# Redesigning an antibody Fv against a toxin-binding domain protein from Variovorax

Target, the antitoxin Xre/MbcA/ParS-like toxin-binding domain-containing protein of Variovorax sp. Sphag1AA (possibly one domain of it): MSSYLPPSHQILNAARDASGGDIARAMRWYRTEPIVALEFKTAERLVAEGRAGDVLRAMSFLEVGLGR

Starting design, an antibody Fv numbered sequentially along each chain: VH: EVQLVESGGGLVQPGGSLRLSCAASGFTFSRYSMTWVRQAPGKGLEWIGYIDAIDGGTYYASWAKSRSTISRDTSKNTVYLQMGSLRAEDMAVYYCARVNTFSGLSMDAWGQGTTVTVSS VL: AIRMTQSPSSFSASTGDRVTITCQASESVDEFLSWYQQKPGKAPKLLIYYADSLQSGVPSRFSGSGSGTDFTLTISSLQPEDFATYYCAQGLTSDSQETVFGGGTKVEIK

The two are predicted to dock like this:
């Protein structure tokens, strides 16, 4: 993954892929779903706090389980 | 095929304890959070607690906190529930369930349950 | 703590009926509301997540709607296999750190 993309785009691309290409589901997750291991914060809030790396690491860990 | 199999139920005495196991197969166990839920005879579903896939953090219903422990052994694909100070109202079917991400933390796979009977 | 109130607690219906079940949260749960079906002697089965998204393998006659505090499960044309008990549940939040089920709605044959 190129580091030239803004952090929010990298996260949304990963969420879209994890959602089977469902961009609406990815956006809903990004804005609203708390990440329990990251203090119940949404991905959007974590990006605003400069913690996009934490979000990408959490997503990479959980990504395998979707759609299987 | 995703499968969850609870075991360890049976007859227990009041004041005693239970230790339940949930053996998972058909998916990458370490990448999913897990939940325990119970159902007393003729009653609704009651959430007990949750263990997070990422950091193993545990969260419990307020009634369960003081006497329950959820743990896991990822090398055995197994999640456990230990509960002490059992009472008649703990008589129930105990289910484990897999928690899905990108779904509002819904429980997308359930075991068939194991029955705990508390003697009077 | 969030309370989930389902209504009605039970009702009778005929095959082919349109069935509506409601779930009300004491505080906003945003879209983190799921619906489960349970038949006697069986484990629950996920029907709807994110309030309105249909789980894979669930018939399209099931639909969900709502956000915030008021949620609805609809079965557009009731089938014989749909006589069951239905539960709503909210997911974990930073405020409660608990999942809470509604009390259930039993759909019985008329």
């Amino acid at each position: 993954m190129s580091s030239y993309l803004p952090p929010s785009h990298q996260i949304l691309n990963a969420a879209r892929d994890a959602s089977g290409g469902d961009i609406a589901r990815a956006m809903r997750w990004y804005r609203t779903e708390p990440i329990v291991a990251l203090e119940f914060k949404t991905a959007e809030r974590l990006v605003a706090e400069g913690r996009a790396g934490d979000v990408l690491r959490a997503m990479s860990f959980l990504e395998v389980g979707l759609g299987r | 095929e995703v499968q969850l199999v609870e075991s360890g139920g049976g007859l227990v005495q009041p004041g005693g304890s239970l230790r339940l196991s949930c053996a998972a197969s058909g998916f990458t166990f370490s990448r999913y959070s897990m939940t325990w839920v119970r159902q007393a005879p003729g009653k609704g579903l009651e959430w007990i607690g949750y263990i997070d896939a990422i950091d193993g953090g545990t969260y419990y219903a307020s009634w369960a906190k003081s006497r329950s422990t959820i743990s896991r052994d990822t090398s055995k694909n197994t999640v456990y529930l230990q509960m002490g100070s059992l009472r008649a109202e703990d008589m129930a079917v105990y289910y484990c369930a897999r928690v899905n991400t990108f779904s509002g933390l819904s429980m997308d796979a359930w075991g068939q349950g194991t029955t705990v009977t508390v003697s009077s | 703590a969030i309370r989930m109130t389902q209504s009605p607690s039970s009702f009778s219906a005929s095959t082919g009926d349109r069935v509506t079940i409601t779930c009300q949260a004491s505080e906003s749960v945003d879209e983190f509301l799921s619906w489960y079906q349970q038949k006697p002697g069986k484990a629950p089965k996920l029907l709807i997540y994110y309030a309105d998204s249909l789980q894979s393998g669930v018939p399209s006659r099931f639909s969900g709607s709502g956000s915030g505090t008021d949620f609805t499960l609809t079965i557009s044309s009731l089938q014989p296999e749909d006589f069951a008990t239905y539960y709503c549940a909210q997911g974990l939040t930073s405020d409660s750190q608990e999942t809470v089920f509604g009390g259930g709605t039993k759909v019985e044959i008329k």

Nothing here was measured: the structures are computed models, and each effect was judged by comparing how a structure prediction model scored the interfaces.

## 1. Heavy-chain N100→R

The thing to know about heavy-chain N100→R is that it was predicted to weaken the interaction with the target, so the replacement was dropped. N100 sits in CDR-H3 and had no steady contact with the target. R100 could not be placed reliably either. The target surface near this loop carries R25, so a second positive charge may have been unwelcome there.

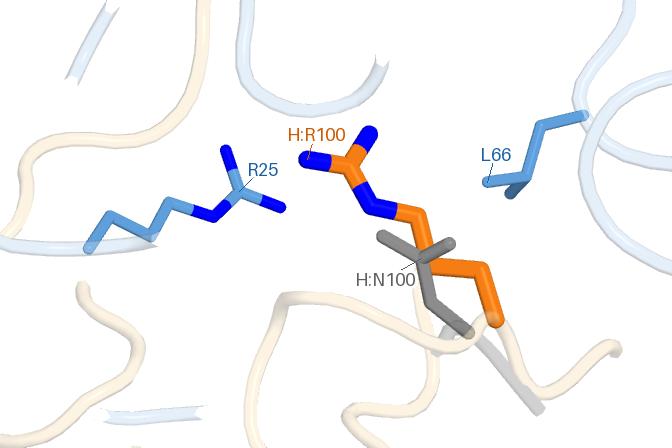
Close-up of heavy-chain N100→R, with the old side chain gray, the new one orange, and the target's R25 and L66 blue. The close-ups each come from a single predicted structure, whose polar contacts are dashed; the text counts only contacts that most of the models share.

## 2. Heavy-chain F29→S

Binding to the target was examined for the F29→S mutant, in heavy-chain CDR-H1, and the predicted result was a loss relative to the best design so far, which stayed as it was. F29 had no steady target contact, and S29 was not modelled with certainty, so the contacts don't explain the loss. Perhaps the loop itself relied on the bulky, greasy phenylalanine that a small polar serine cannot replace.

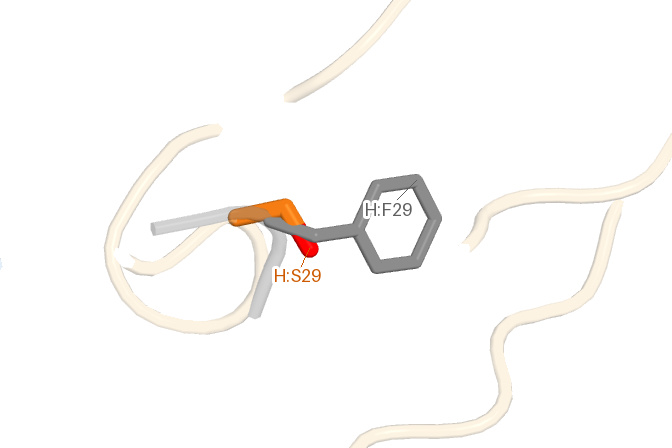
Close-up of heavy-chain F29→S, where no target residue lies close enough to be drawn.

## 3. Light-chain D52→R

The predicted binding call for light-chain D52→R against the target was no change, and the replacement was not kept. D52, in CDR-L2, had formed a salt bridge with the target's helical R28. R52 has the wrong charge for that and made no steady contact. The binder also shifted: heavy-chain I54 gained packing on S8, while heavy-chain F102 lost A15. Why losing a salt bridge cost nothing is not clear from these contacts.

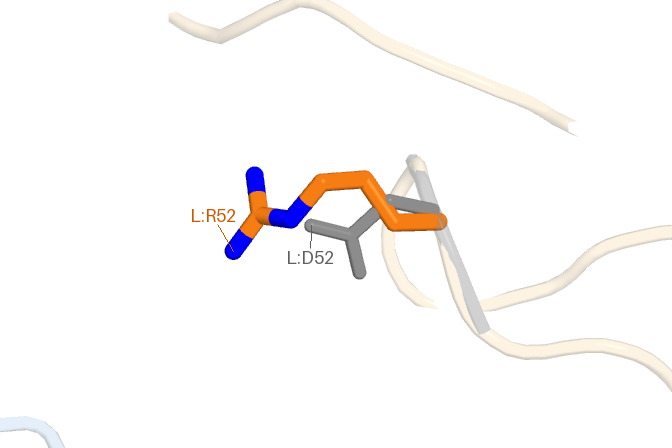
Close-up of light-chain D52→R, with the old binder laid onto the new pose and no target residue close enough to be drawn.

## 4. Heavy-chain L105→I

Entry for heavy-chain L105→I: relative to the best design so far, binding was predicted to deteriorate badly, and the mutant was rejected. L105, in CDR-H3, had only grazed the target's E33 and V36, in the loop that follows its W29-bearing helix. I105 had no dependable position in the model. Leucine and isoleucine are equally greasy and differ only in shape, so the contacts leave the size of this drop unexplained.

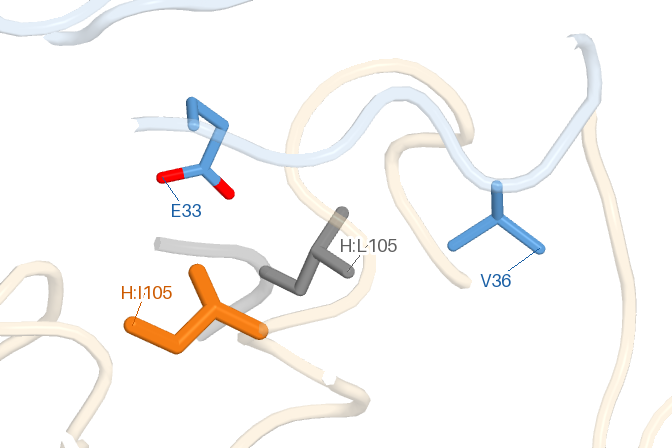
Close-up of heavy-chain L105→I, with the target's E33 and V36.

## 5. Heavy-chain D55→N with light-chain Q55→E

The thing to know about heavy-chain D55→N combined with light-chain Q55→E is that the pair was predicted to strengthen the interaction with the target by a large margin. Both replacements were carried forward. In CDR-H2, D55 had skimmed the target's A37, whereas N55 rested firmly against it. Removing a charge beside a nonpolar alanine may have helped. In CDR-L2, residue 55 had no steady contact before or after. The pose also moved, bringing heavy-chain F102 onto R25, heavy-chain L105 onto E33 and light-chain L92 onto F40. The two replacements were never separated, so neither can claim the gain.

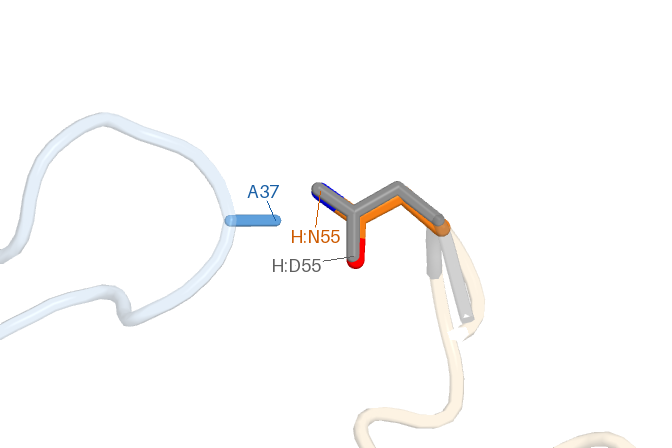
Close-up of heavy-chain D55→N, with the target's A37.

## 6. Heavy-chain R31→Q with light-chain Y50→A

Binding to the target was examined for the mutant joining heavy-chain R31→Q and light-chain Y50→A, and the predicted result was a large loss relative to the best design so far, which was retained. R31, in CDR-H1, had lain against the target's E63. Y50, in CDR-L2, had packed on R28, bonded to it through its backbone and hydrogen-bonded to E33. Neither new residue was placed with confidence. Alanine has neither ring nor hydroxyl, so it probably could not stand in for Y50, though the share of each replacement is unknown.

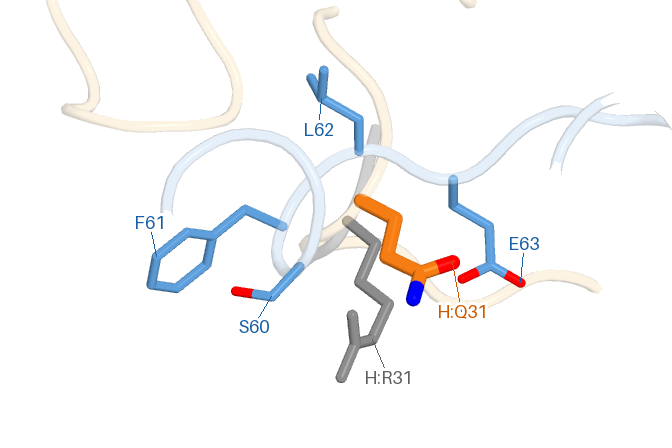
Close-up of heavy-chain R31→Q, laid onto the earlier design's pose, with the target's S60, F61, L62 and E63.

## 7. Heavy-chain F102→T with heavy-chain D108→T

The predicted binding call for heavy-chain F102→T and D108→T together was a large loss, and neither was kept. F102, in CDR-H3, had packed on the target's A15, A18, R25 and W29, with backbone hydrogen bonds to R25 and E33. T102 kept only W29 and added a side-chain hydrogen bond to the backbone of G65. Position 108 touched nothing steadily in either form. Heavy-chain N55 also came away from A37. Threonine is probably too small to cover the surface that F102 covered.

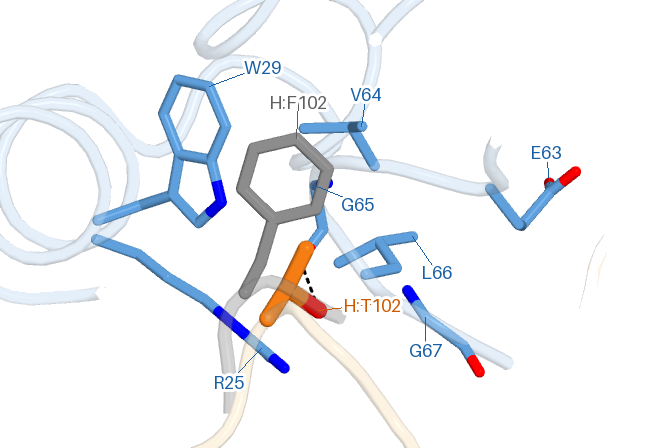
Close-up of heavy-chain F102→T, with the target's R25, W29, E63, V64, G65, L66 and G67.

## 8. Heavy-chain F102→W with light-chain Y50→A

Entry for heavy-chain F102→W with light-chain Y50→A: relative to the best design so far, binding was predicted to deteriorate greatly, and the design did not change. W102 still packed on A15, A18 and W29 and reached M59 and L62, but the backbone hydrogen bonds from position 102 to R25 and E33 were gone. A50 made no steady contact, and light-chain Y49 lost R25. Tryptophan's extra bulk may have displaced the loop, but the missing tyrosine could matter as much.

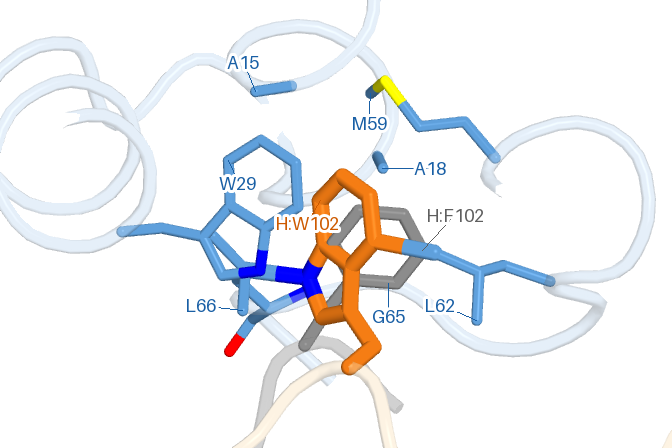
Close-up of heavy-chain F102→W, with the old binder laid onto the new pose and the target's A15, A18, W29, M59, L62, G65 and L66.

## 9. Heavy-chain Y59→L with heavy-chain L105→R

The thing to know about heavy-chain Y59→L and L105→R is that together they were predicted to weaken the interaction with the target, and both were discarded. Y59, in CDR-H2, had packed on the target's V36 and F40, which L59 only brushed. R105 moved from E33 to V36, where a charged side chain gains little. Heavy-chain F102 lost its backbone hydrogen bond to E33, while light-chain E31 gained one to T32. Leucine offers no aromatic ring to F40, a plausible part of the cost.

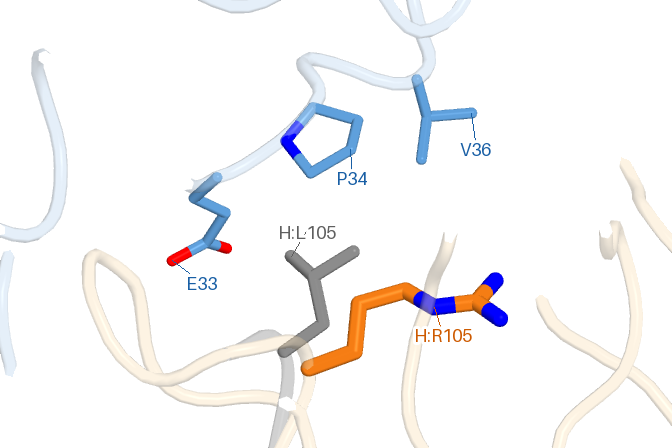
Close-up of heavy-chain L105→R, with the target's E33, P34 and V36.

## 10. Light-chain F32→L

Binding to the target was examined for the light-chain F32→L mutant, and the predicted result was a gain over the best design so far, so L32 was carried forward. F32, in CDR-L1, had packed on T32, E33 and P34 of the target; L32 kept only T32. Light-chain L92 also let go of F40. In return, light-chain Y50 gained a side-chain hydrogen bond to the backbone of W29. The smaller leucine may have given Y50 room to settle.

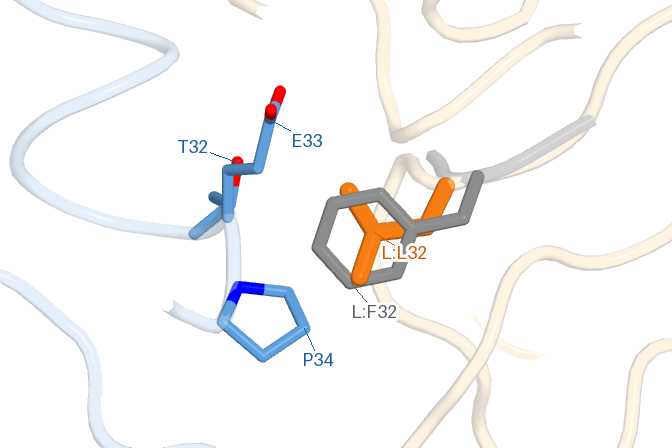
Close-up of light-chain F32→L, with the target's T32, E33 and P34.

## 11. Heavy-chain R31→T

The predicted binding call for heavy-chain R31→T was no change, and R31 stayed. R31 had packed on the target's acidic E63. T31 turned to F61 and L62 instead. Trading a favorable charge for contact with greasy neighbors may have roughly balanced out.

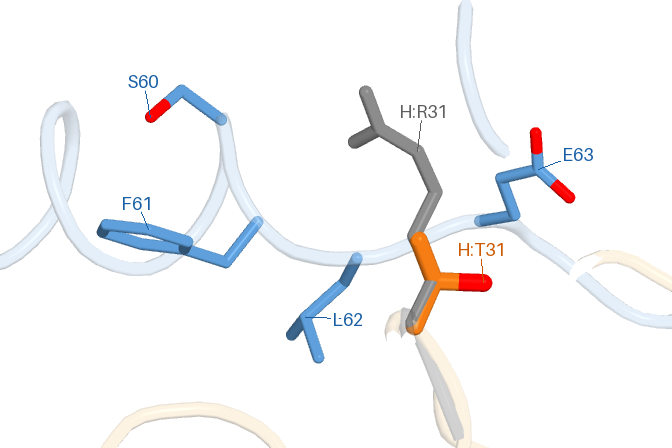
Close-up of heavy-chain R31→T, with the target's S60, F61, L62 and E63.

## 12. Heavy-chain F102→I with light-chain Y50→W

Entry for heavy-chain F102→I with light-chain Y50→W: relative to the best design so far, binding was predicted to deteriorate, and both were dropped. I102 held R25 and W29 and touched L66, but lost A15, A18, V64 and the backbone hydrogen bond to E33. W50 packed on R25, R28 and W29 and kept its hydrogen bond to E33, yet lost the one to the backbone of W29. Isoleucine, branched close to the backbone, may fit position 102 poorly, although the pair leaves that unproven.

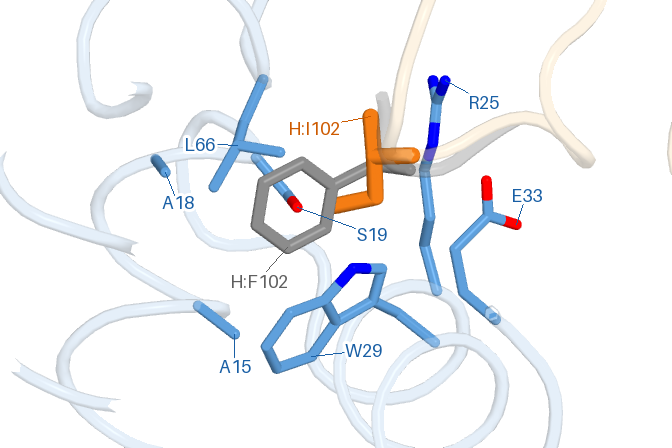
Close-up of heavy-chain F102→I, with the target's A15, A18, S19, R25, W29, E33 and L66.

## 13. Heavy-chain G104→K with light-chain D52→L

The thing to know about heavy-chain G104→K with light-chain D52→L is that the pair was predicted to weaken the interaction with the target severely, and it went no further. G104, in CDR-H3, had given a backbone hydrogen bond to E33, and D52 a salt bridge to R28, which leucine cannot form. Neither new residue was placed reliably. A long lysine where there had been no side chain may have crowded the loop, but the two effects were not separated.

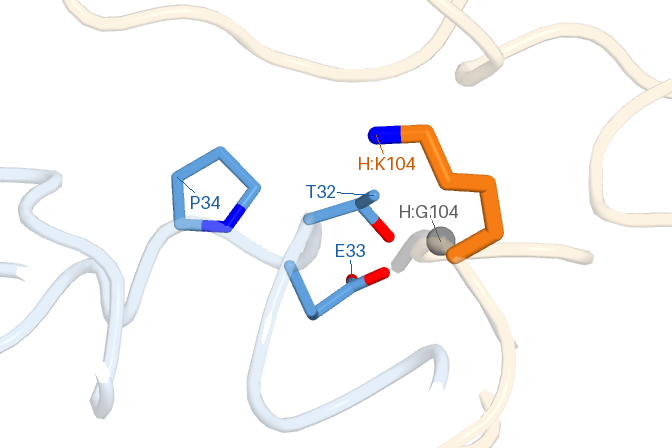
Close-up of heavy-chain G104→K, with the target's T32, E33 and P34.

## 14. Heavy-chain L105→F with light-chain S94→T

Binding to the target was examined for the mutant with heavy-chain L105→F and light-chain S94→T, and the predicted result was parity with the best design so far, which was left unaltered. F105 spread from E33 onto P34 and V36. T94, in CDR-L3, swapped packing on F40 for a side-chain hydrogen bond to its backbone. Against that, heavy-chain F102 lost its backbone bond to E33, and light-chain Y50 lost the backbone of W29. The gains and losses seem to have offset each other.

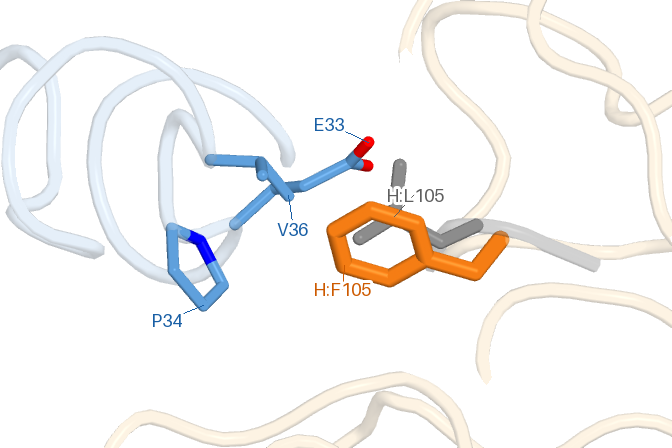
Close-up of heavy-chain L105→F, with the target's E33, P34 and V36.

## 15. Heavy-chain Y32→F with heavy-chain F102→L

The predicted binding call for heavy-chain Y32→F and F102→L together was a gain, and both were carried forward. Y32, in CDR-H1, had hydrogen-bonded to the backbone of R68; F32 packed on E63, V64 and G65 instead. L102 gave up A18 but kept A15, R25, W29, V64 and both backbone hydrogen bonds. Light-chain Y50 also came to pack on W29. Without its hydroxyl, F32 may sit more easily against the target's loop, but the credit is shared.

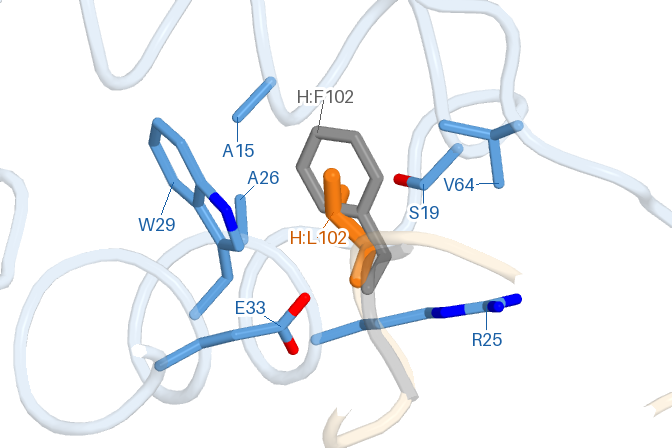
Close-up of heavy-chain F102→L, with the target's A15, S19, R25, A26, W29, E33 and V64.

## 16. Light-chain Y50→R

Entry for light-chain Y50→R: relative to the best design so far, binding was predicted to deteriorate heavily, and Y50 was kept. R50 formed a salt bridge with E33 and a hydrogen bond to T32, but lost W29 entirely and put its positive charge close to R28. Heavy-chain N100 also lost its hold on G65. Repulsion from R28, along with the lost aromatic ring, probably outweighed the new salt bridge.

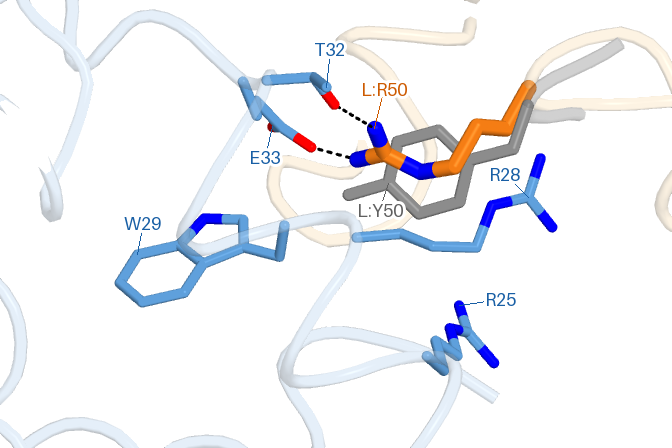
Close-up of light-chain Y50→R, with the target's R25, R28, W29, T32 and E33.

## 17. Heavy-chain G104→L with light-chain S94→D

The thing to know about heavy-chain G104→L with light-chain S94→D is that the two were predicted to weaken the interaction with the target greatly, and neither was adopted. L104 kept the backbone hydrogen bond to E33 and even packed on E33 and V36, while D94 barely met F40. Elsewhere, heavy-chain R31 lost the backbone of S60, and heavy-chain F32 lost V64 and G65. Bulk at position 104 may have disturbed the neighboring loops, and a charge beside F40 is a poor match.

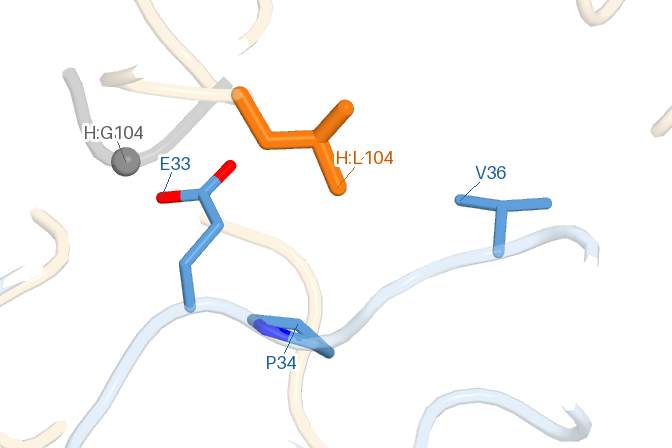
Close-up of heavy-chain G104→L, with the target's E33, P34 and V36.

## The final design

The best design overall came from mutant 15. It carries heavy-chain Y32→F, D55→N and F102→L, and light-chain F32→L and Q55→E, and its binding was predicted to be far better than the starting design's.

Final design: VH: EVQLVESGGGLVQPGGSLRLSCAASGFTFSRFSMTWVRQAPGKGLEWIGYIDAINGGTYYASWAKSRSTISRDTSKNTVYLQMGSLRAEDMAVYYCARVNTLSGLSMDAWGQGTTVTVSS VL: AIRMTQSPSSFSASTGDRVTITCQASESVDELLSWYQQKPGKAPKLLIYYADSLESGVPSRFSGSGSGTDFTLTISSLQPEDFATYYCAQGLTSDSQETVFGGGTKVEIK

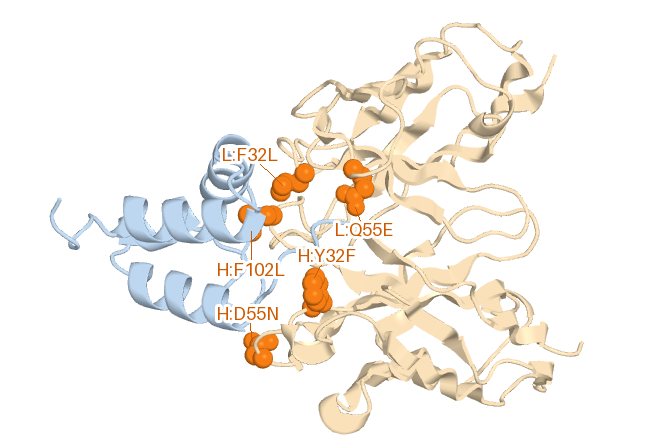
The whole final complex, with the target pale blue, the binder pale orange, and the side chains that differ from the start shown as orange spheres.

## What this target wants from a binder

The predictions favor a tyrosine at light-chain 50, where it meets R28, W29 and E33. Arginine alone failed there by a wide margin, and alanine and tryptophan fared badly in pairs. At heavy-chain 102 they favor a mid-sized greasy side chain, phenylalanine or leucine, against A15, R25 and W29, with the backbone free to bond to R25 and E33. Threonine, isoleucine and tryptophan all did worse, though always with a partner.

Heavy-chain 104 is best left as glycine, since both larger residues coincided with large predicted losses. Heavy-chain 105 suits leucine and perhaps phenylalanine, but not isoleucine. Heavy-chain Y59 seems worth keeping for V36 and F40, and an uncharged residue at heavy-chain 55 looks sensible beside A37. Light-chain 32 favors leucine over phenylalanine.

Some positions are more forgiving: heavy-chain R31 tolerated threonine, and light-chain D52 tolerated arginine despite its salt bridge. Above all, avoid adding positive charge near R25 and R28, and don't assume that a new contact, even a salt bridge, repays the loss of a well-fitted one.